# Substitutions in a nanobody against a DUF1476 protein

The target was the DUF1476 domain-containing protein from Candidatus Pelagibacterales.

Target sequence: MSEFDKRQKGFEKKHVMDEEKKFKIESRRNKYIGEWVSDILDYNEDQKKNYIQEVIKADFKEAGEQDVFRKLKEDLKSKNIPDDEIRKKMDDLNEKAKTDFN

Starting nanobody, numbered sequentially along the chain: EVQLVESGGGLVQPGGSLRLSCAASGFTFEDYAMSWVRQAPGKGLEWIGTIITTRFIDYNPSLKSLVTISRDNSKNTLYLQMNSLRAEDTATYYCAAANKWPIIFDEEPKVYWGQGTTVTVSS

Predicted complex (target, then binder):
């Protein structure tokens, strides 16, 4: 492996994988949100994994948390969960996600 | 097959501006974190910045006032706007791509690199 290739590998770990703490915190929050909703909807493990990805993708849109909120409201509409409860849970899981990263 | 092709390099006078492009193909562009990296002659790699989404952009603090990174997912293209260029900004500029999903799950993604485009800042 060339010296350039060795430098690329160290660079990749430092700057591609380890430096985006904000992105990791928001992704962890969205994972927890997806788990919460999956429990309500009684999803199996494969459905849960796919649903978590859907929640994370909703946050990639420009409105971010608002797009996540709209998705949760639609996905839970048959369960009659109040908007305030959804927003409170999103806030609680955001705080949980922050504590996962020093 | 994944391909990243940088363009827009060339000769520019000190104080000038330049916009580089990175055209991507062979993967779902919006699933990838995209980075700009440069290498001055005889020097190591210097990270310029990474854009994950329009809400998640991070820059090398020493370059933050001089550069702006953006992406257009509809054109599968990453951009680097550079302003107030100096002789020390002479370098080969590379784009790099890494899938977000392994990163989100604390897994090591494969990173793809372009071939680079050369910028020379000189009178």
């Amino acid at each position: 492996m060339s010296e350039f290739d060795k430098r690329q590998k160290g660079f990749e770990k430092k700057h591609v994988m380890d430096e985006e703490k904000k992105f990791k915190i928001e992704s962890r929050r969205n994972k927890y949100i997806g788990e919460w909703v999956s429990d309500i909807l009684d999803y199996n493990e494969d459905q849960k994994k796919n649903y978590i990805q859907e929640v994370i993708k909703a946050d990639f849109k420009e409105a971010g948390e608002q797009d996540v909120f709209r998705k949760l409201k639609e996905d839970l509409k048959s369960k009659n969960i109040p908007d305030d409860e959804i927003r409170k849970k999103m806030d609680d899981l955001n705080e949980k996600a922050k504590t996962d990263f020093n | 097959e994944v391909q990243l092709v940088e363009s827009g390099g060339g000769l520019v006078q000190p104080g000038g501006s330049l916009r580089l492009s990175c055209a991507a193909s062979g993967f779902t562009f919006e699933d990838y974190a995209m980075s700009w990296v440069r290498q001055a002659p005889g020097k190591g790699l210097e990270w310029i910045g990474t854009i994950i989404t329009t809400r998640f952009i991070d820059y090398n603090p020493s370059l933050k006032s001089l550069v702006t990174i953006s992406r257009d997912n509809s054109k599968n293209t990453l951009y680097l706007q550079m302003n107030s260029l100096r002789a020390e900004d002479t370098a080969t500029y590379y784009c790099a791509a890494a899938n977000k999903w392994p990163i989100i799950f604390d897994e090591e993604p494969k990173v793809y690199w372009g071939q680079g485009t050369t910028v020379t800042v000189s009178s």

All structures and binding effects described here came from prediction rather than measurement.

1. D58Q replaced an aspartate in the nanobody's CDR2 loop that sat near two other negative charges, target Glu19 and Glu20. The mutant ranked about the same, and the starting design remained the current lead. Gln58 only grazed the two glutamates, so removing the apparent repulsion seemed to offer little by itself.

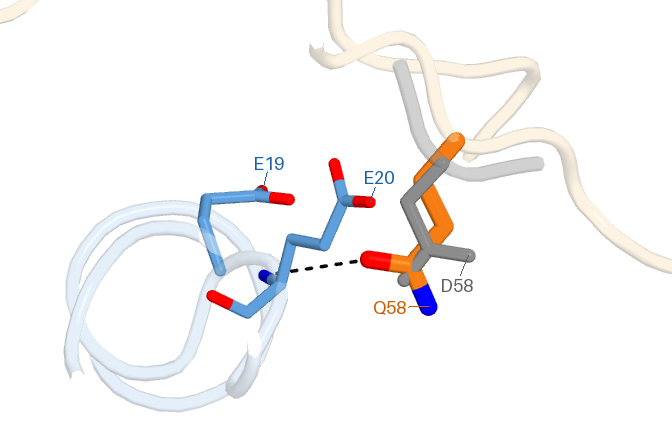
D58Q beside target Glu19 and Glu20, with the old side chain in gray, the new one in orange and target residues in blue. The close-ups each come from a single predicted structure, whose polar contacts are dashed; the text counts only contacts that most of the models share.

2. R55W in CDR2 was paired with D106E in CDR3. Arg55 had formed salt bridges with target Glu26 and Asp59 and a hydrogen bond to the Asp59 backbone, while Asp106 had paired with target Arg28. Predicted binding was weaker, and both substitutions were dropped. The mutant could not be placed reliably on the target. Losing arginine's charge at an acidic patch was a plausible cause, but the two changes were not tested separately.

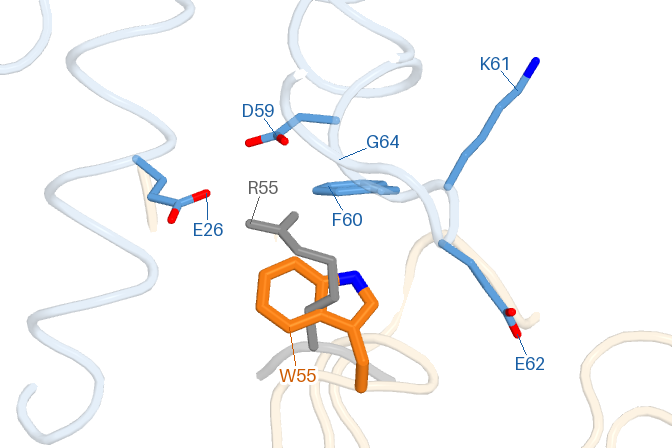
R55W, overlaid on the earlier design's pose, near target Glu26, Asp59, Phe60 and Glu62.

3. K100I changed a CDR3 lysine that lay against target Phe23 and Phe60. This mutant ranked better and became the current lead. Ile100 touched the same two rings, which probably suited a branched hydrocarbon better than a side chain whose charged tip needs water. Elsewhere, binder Asp31 gained a salt bridge to target Lys57.

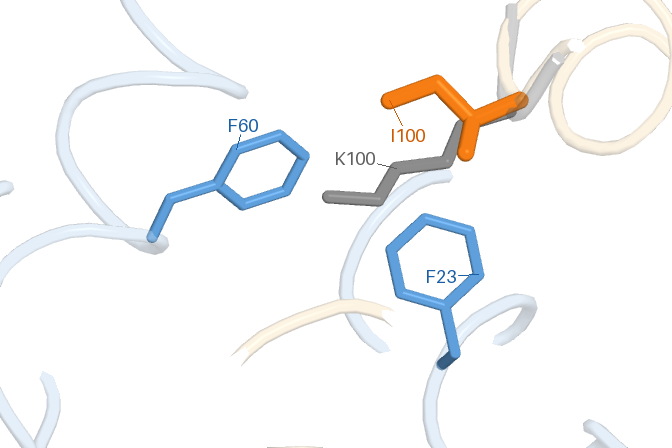
K100I with target Phe23 and Phe60.

4. I52A shortened a CDR2 residue that touched target Glu20 and Phe23, and I100M altered the CDR3 contact with target Phe23 and Phe60. The calculation disfavored the pair, so both isoleucines stayed. Met100 still reached both rings, whereas Ala52 kept only Phe23, and binder Thr50 also lost contact with Glu20. A gap left by alanine, the greater flexibility of methionine, or both could have been responsible.

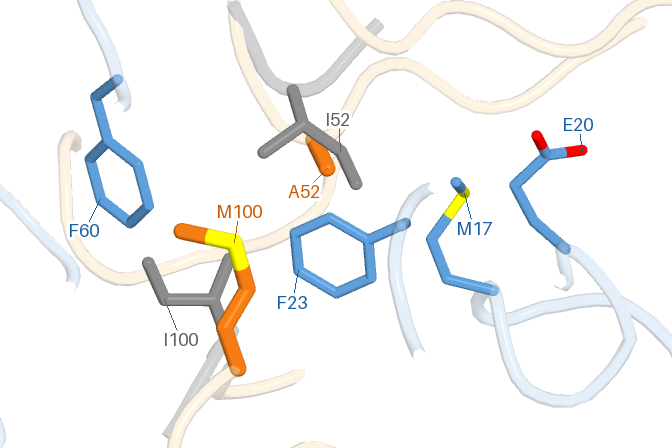
I52A and I100M among target Met17, Glu20, Phe23 and Phe60.

5. N99S exchanged a CDR3 asparagine that had no consistent contact with the target. Predicted affinity was higher, and the substitution was carried forward. Ser99 made no lasting contact either, but binder Glu30 gained a salt bridge to target Lys57, and binder Trp47 and Asp58 settled against target Met17. Asp58 also lost its close charge encounter with target Glu19. The smaller residue may have acted indirectly, by letting the loops sit differently.

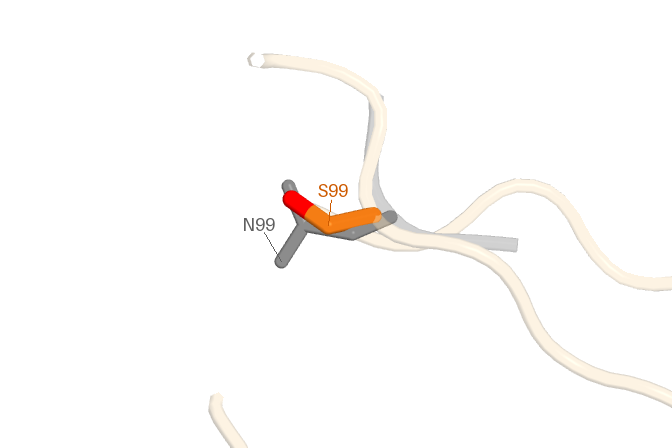
N99S, with no target residue close enough to be drawn.

6. A98E and V111I changed residues near opposite ends of CDR3, neither of which steadily touched the target in the current lead. The mutant ranked far better, and both substitutions were kept. Ile111 now rested on target Phe4, Glu98 found no regular target partner, and binder Glu107 gained a salt bridge to target Lys49. Added hydrophobic contact and an adjusted loop could both have helped, though neither substitution could be credited alone.

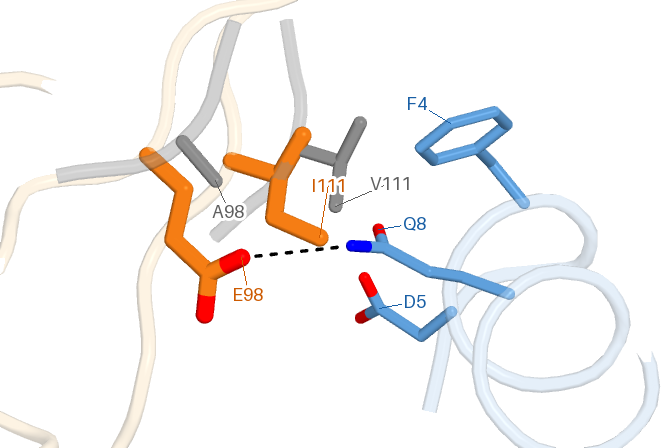
A98E and V111I, shown with target Phe4, Asp5 and Gln8.

7. D58S returned to CDR2. By now Asp58 lay against target Met17 and Glu19 and hydrogen-bonded to the backbone of Glu19 and Glu20, despite the nearby charge of Glu20. The substitution was predicted to impair binding and was not kept. Ser58 scarcely reached the glutamates, and binder Trp47 lost Met17. Aspartate is a good acceptor for backbone NH groups, and its fit here apparently outweighed the repulsion.

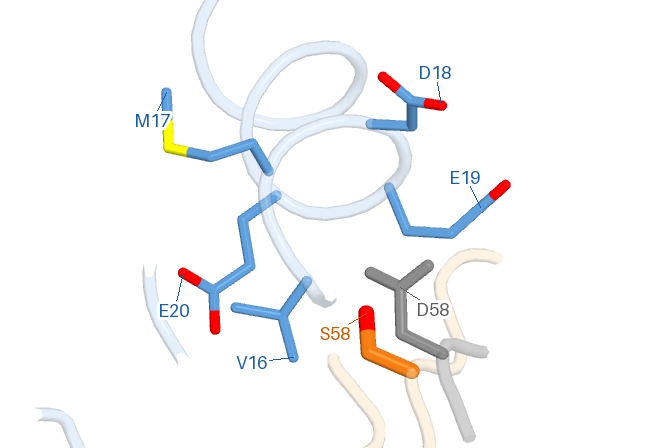
D58S beside the target segment from Val16 to Glu20.

8. F56N removed a CDR2 aromatic ring that rested on target Glu19, Lys22 and Phe23. Predicted affinity was lower, leaving the current lead unchanged. Asn56 hydrogen-bonded to Glu19 and still touched Phe23, but it lost Lys22, whose positive charge now lay near binder Arg55. The new hydrogen bond probably could not replace the ring's broad nonpolar surface.

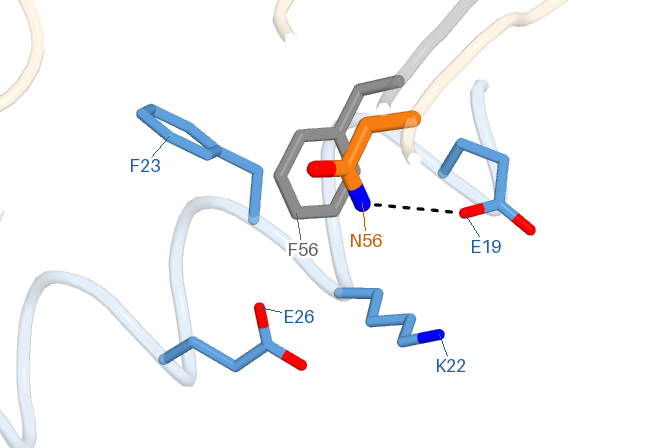
F56N with target Glu19, Lys22, Phe23 and Glu26.

9. I111T put a smaller, more polar residue at the CDR3 position that touched target Phe4. Predicted binding was essentially unchanged, and the current lead kept Ile111. Thr111 gave up Phe4 and only brushed target Gln8. This suggested that the contact between Ile111 and Phe4 was dispensable, and unlikely to explain the large gain in mutant 6 on its own.

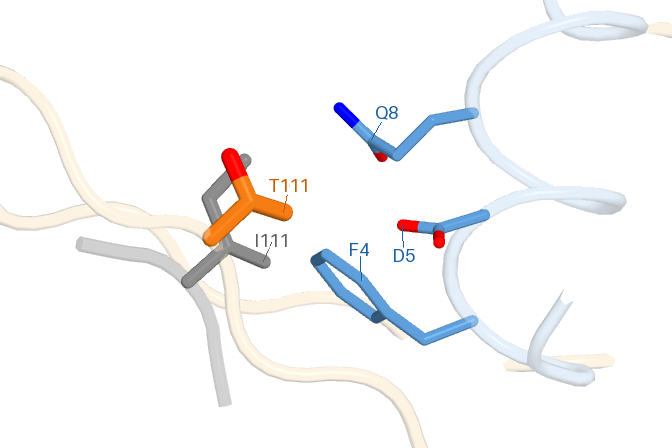
I111T near target Phe4, Asp5 and Gln8.

10. D31F in CDR1 came with D58H in CDR2. Asp31 had formed a salt bridge with target Lys57, and Asp58 had held target Met17 and the backbone of Glu19 and Glu20. This mutant ranked far worse and was discarded. Phe31 lay against target Lys57 and Phe60, but His58 made only glancing contact with the glutamates. The nanobody shifted, and its Trp47, Phe56 and Trp101 lost target Met17, Glu19 and Lys57, respectively. Removing two polar anchors together may have unseated it, though their shares were unresolved.

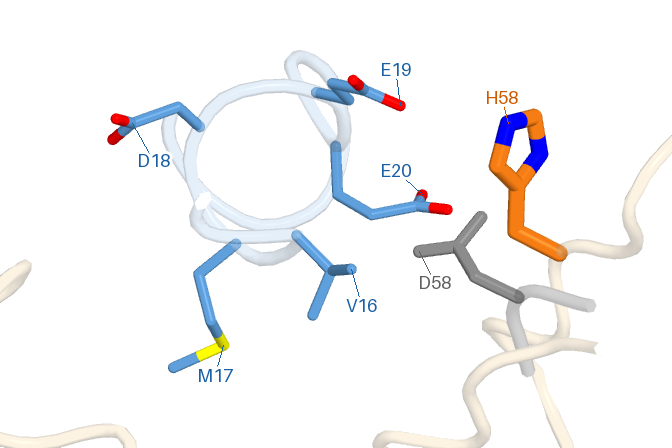
D58H alongside target Val16 through Glu20.

11. F56Y and F105Y each added a hydroxyl to a ring. Phe56 in CDR2 had touched target Glu19, Lys22 and Phe23, while Phe105 in CDR3 had nestled among target Lys31, Lys49, Ile52 and Gln53. The pair was disfavored by the calculation and set aside. Tyr56 kept its neighbors and added a hydrogen bond to target Glu26. Tyr105, however, retained only Lys31, and binder Glu107 lost its salt bridge to Lys49. Those losses hinted at a poor fit at position 105, although no mutant isolated it.

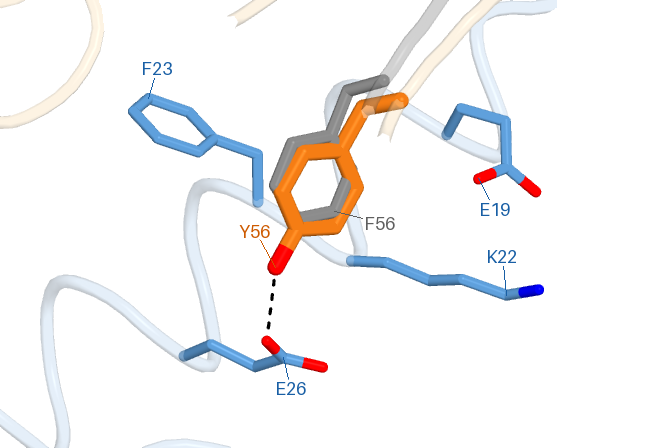
F56Y with target Glu19, Lys22, Phe23 and Glu26.

12. D58N kept the approximate shape but removed the charge of the CDR2 aspartate that engaged target Met17, Glu19 and Glu20. Predicted binding was weaker, so Asp58 stayed. Asn58 preserved the hydrogen bond to the Glu19 backbone but lost the one to Glu20, and neither it nor binder Trp47 held Met17. Asparagine swaps an acceptor oxygen for a donor NH2 group, which likely matched this stretch of backbone less well.

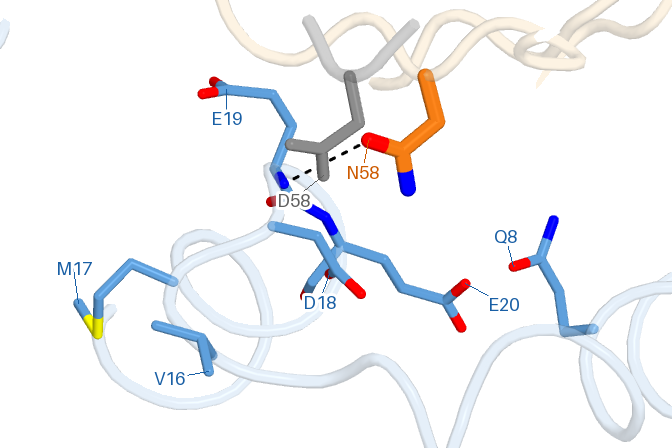
D58N with target Gln8 and Val16 through Glu20.

13. I52Y placed a large aromatic residue at the CDR2 position touching target Glu20 and Phe23. The mutant ranked worse than the current lead and was dropped. Tyr52 kept both neighbors and even added a hydrogen bond to Glu20, so the contacts did not explain the result.

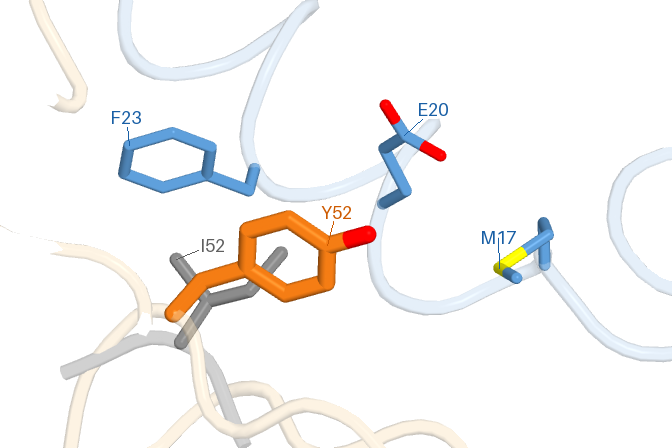
I52Y near target Met17, Glu20 and Phe23.

14. D58R reversed the charge of the CDR2 residue that touched target Met17 and bonded to the backbone of Glu19 and Glu20. Predicted affinity was lower, and the current lead stood. Arg58 formed a salt bridge with Glu20 and kept the Glu19 backbone bond, but lost Met17 and the Glu20 backbone bond. The nanobody also moved, separating its Trp47 from Met17 and its Trp113 from target Phe4. A complementary charge apparently did not make up for the disturbed fit.

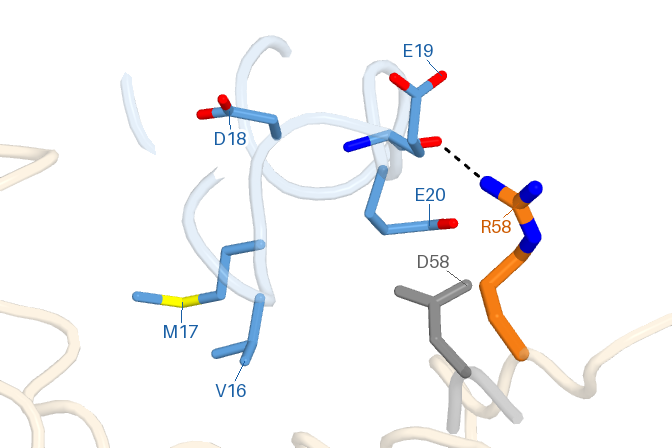
D58R beside target Met17, Asp18, Glu19 and Glu20.

15. D58Y introduced a ring where the CDR2 aspartate met target Met17, Glu19 and Glu20. It was predicted to impair binding and was not adopted. Tyr58 hydrogen-bonded to the backbone of both glutamates, so those bonds alone were not enough. Like the serine, histidine, asparagine and arginine replacements, it lacked the Met17 contact. Binder Ile52 and Phe56 also lost Glu20 and Glu19, respectively, suggesting that aspartate's advantage lay in bonding while preserving the surrounding packing.

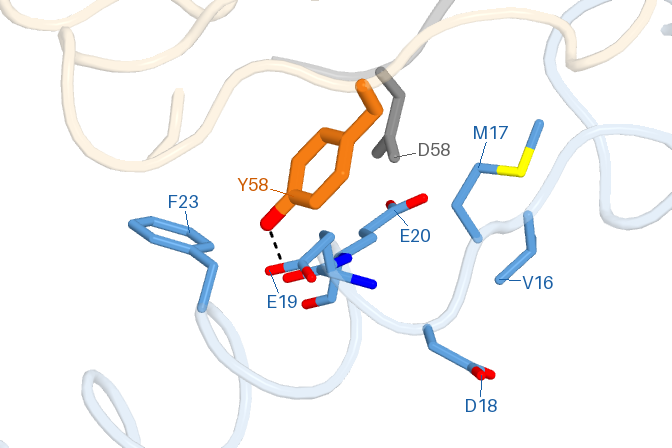
D58Y with target Val16 through Glu20 and Phe23.

16. I104D put a negative charge at a CDR3 position that sat against target Ser27 and Ile56. Predicted binding was far weaker, and Ile104 was retained. No dependable binding arrangement emerged, leaving the new contacts unknown. A likely cause was the cost of drawing a carboxylate out of water into a site that had accommodated a hydrocarbon.

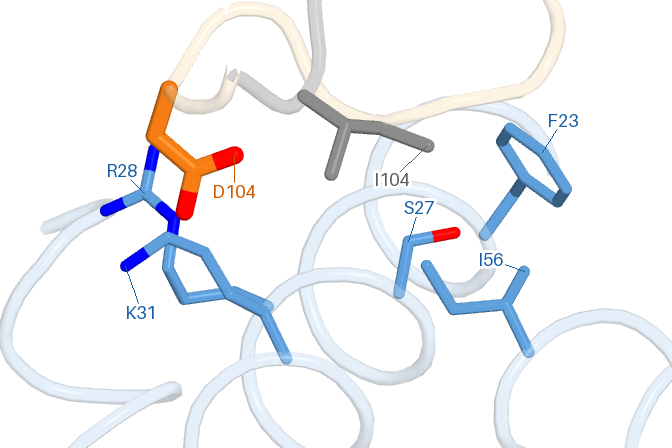
I104D among target Phe23, Ser27, Arg28, Lys31 and Ile56.

The best design overall was mutant 6, which carried A98E, N99S, K100I and V111I. It ranked far better than the starting nanobody, and its interface was predicted with confidence.

Final sequence: EVQLVESGGGLVQPGGSLRLSCAASGFTFEDYAMSWVRQAPGKGLEWIGTIITTRFIDYNPSLKSLVTISRDNSKNTLYLQMNSLRAEDTATYYCAAESIWPIIFDEEPKIYWGQGTTVTVSS

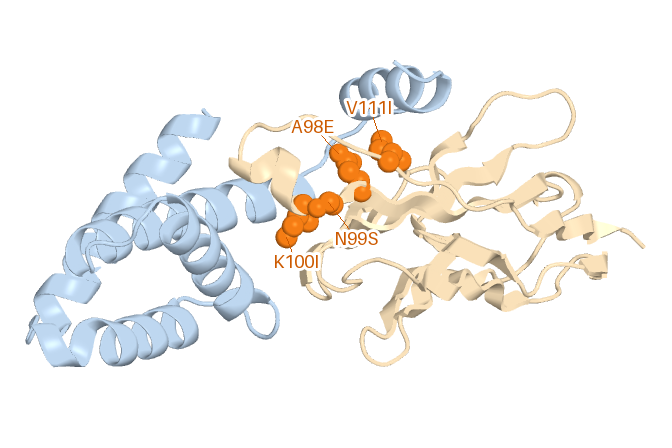
The whole final complex, with the target in pale blue, the binder in pale orange and side chains that differ from the start as orange spheres.

Against this target, the predictions favored nonpolar side chains over target Phe23, Ile56 and Phe60. On the binder, that meant isoleucine at positions 52, 100 and 104 and phenylalanine at 56. Binder Trp101 and Phe105 extended this surface toward target Gln53, while framework Leu45, Trp47 and Trp113 covered the target's N-terminal region, though none of these was varied alone.

Around that core, the calculation favored a compact aspartate at binder position 58, fitted against target Met17 and the backbone of Glu19 and Glu20. The best model also paired binder Arg55 with target Glu26, binder Glu30 and Asp31 with target Lys57, and binder Glu107 with target Lys49. Binder Ser99 was favored without steady target contact, as was Glu98 in combination with Ile111, and position 111 tolerated threonine.

The predictions argued against lysine at binder position 100, aspartate at 104, asparagine at 56, tyrosine at 52, and replacing Asp58 once it had settled against the target backbone. Mutants that gained a hydrogen bond or salt bridge while giving up established packing generally ranked worse.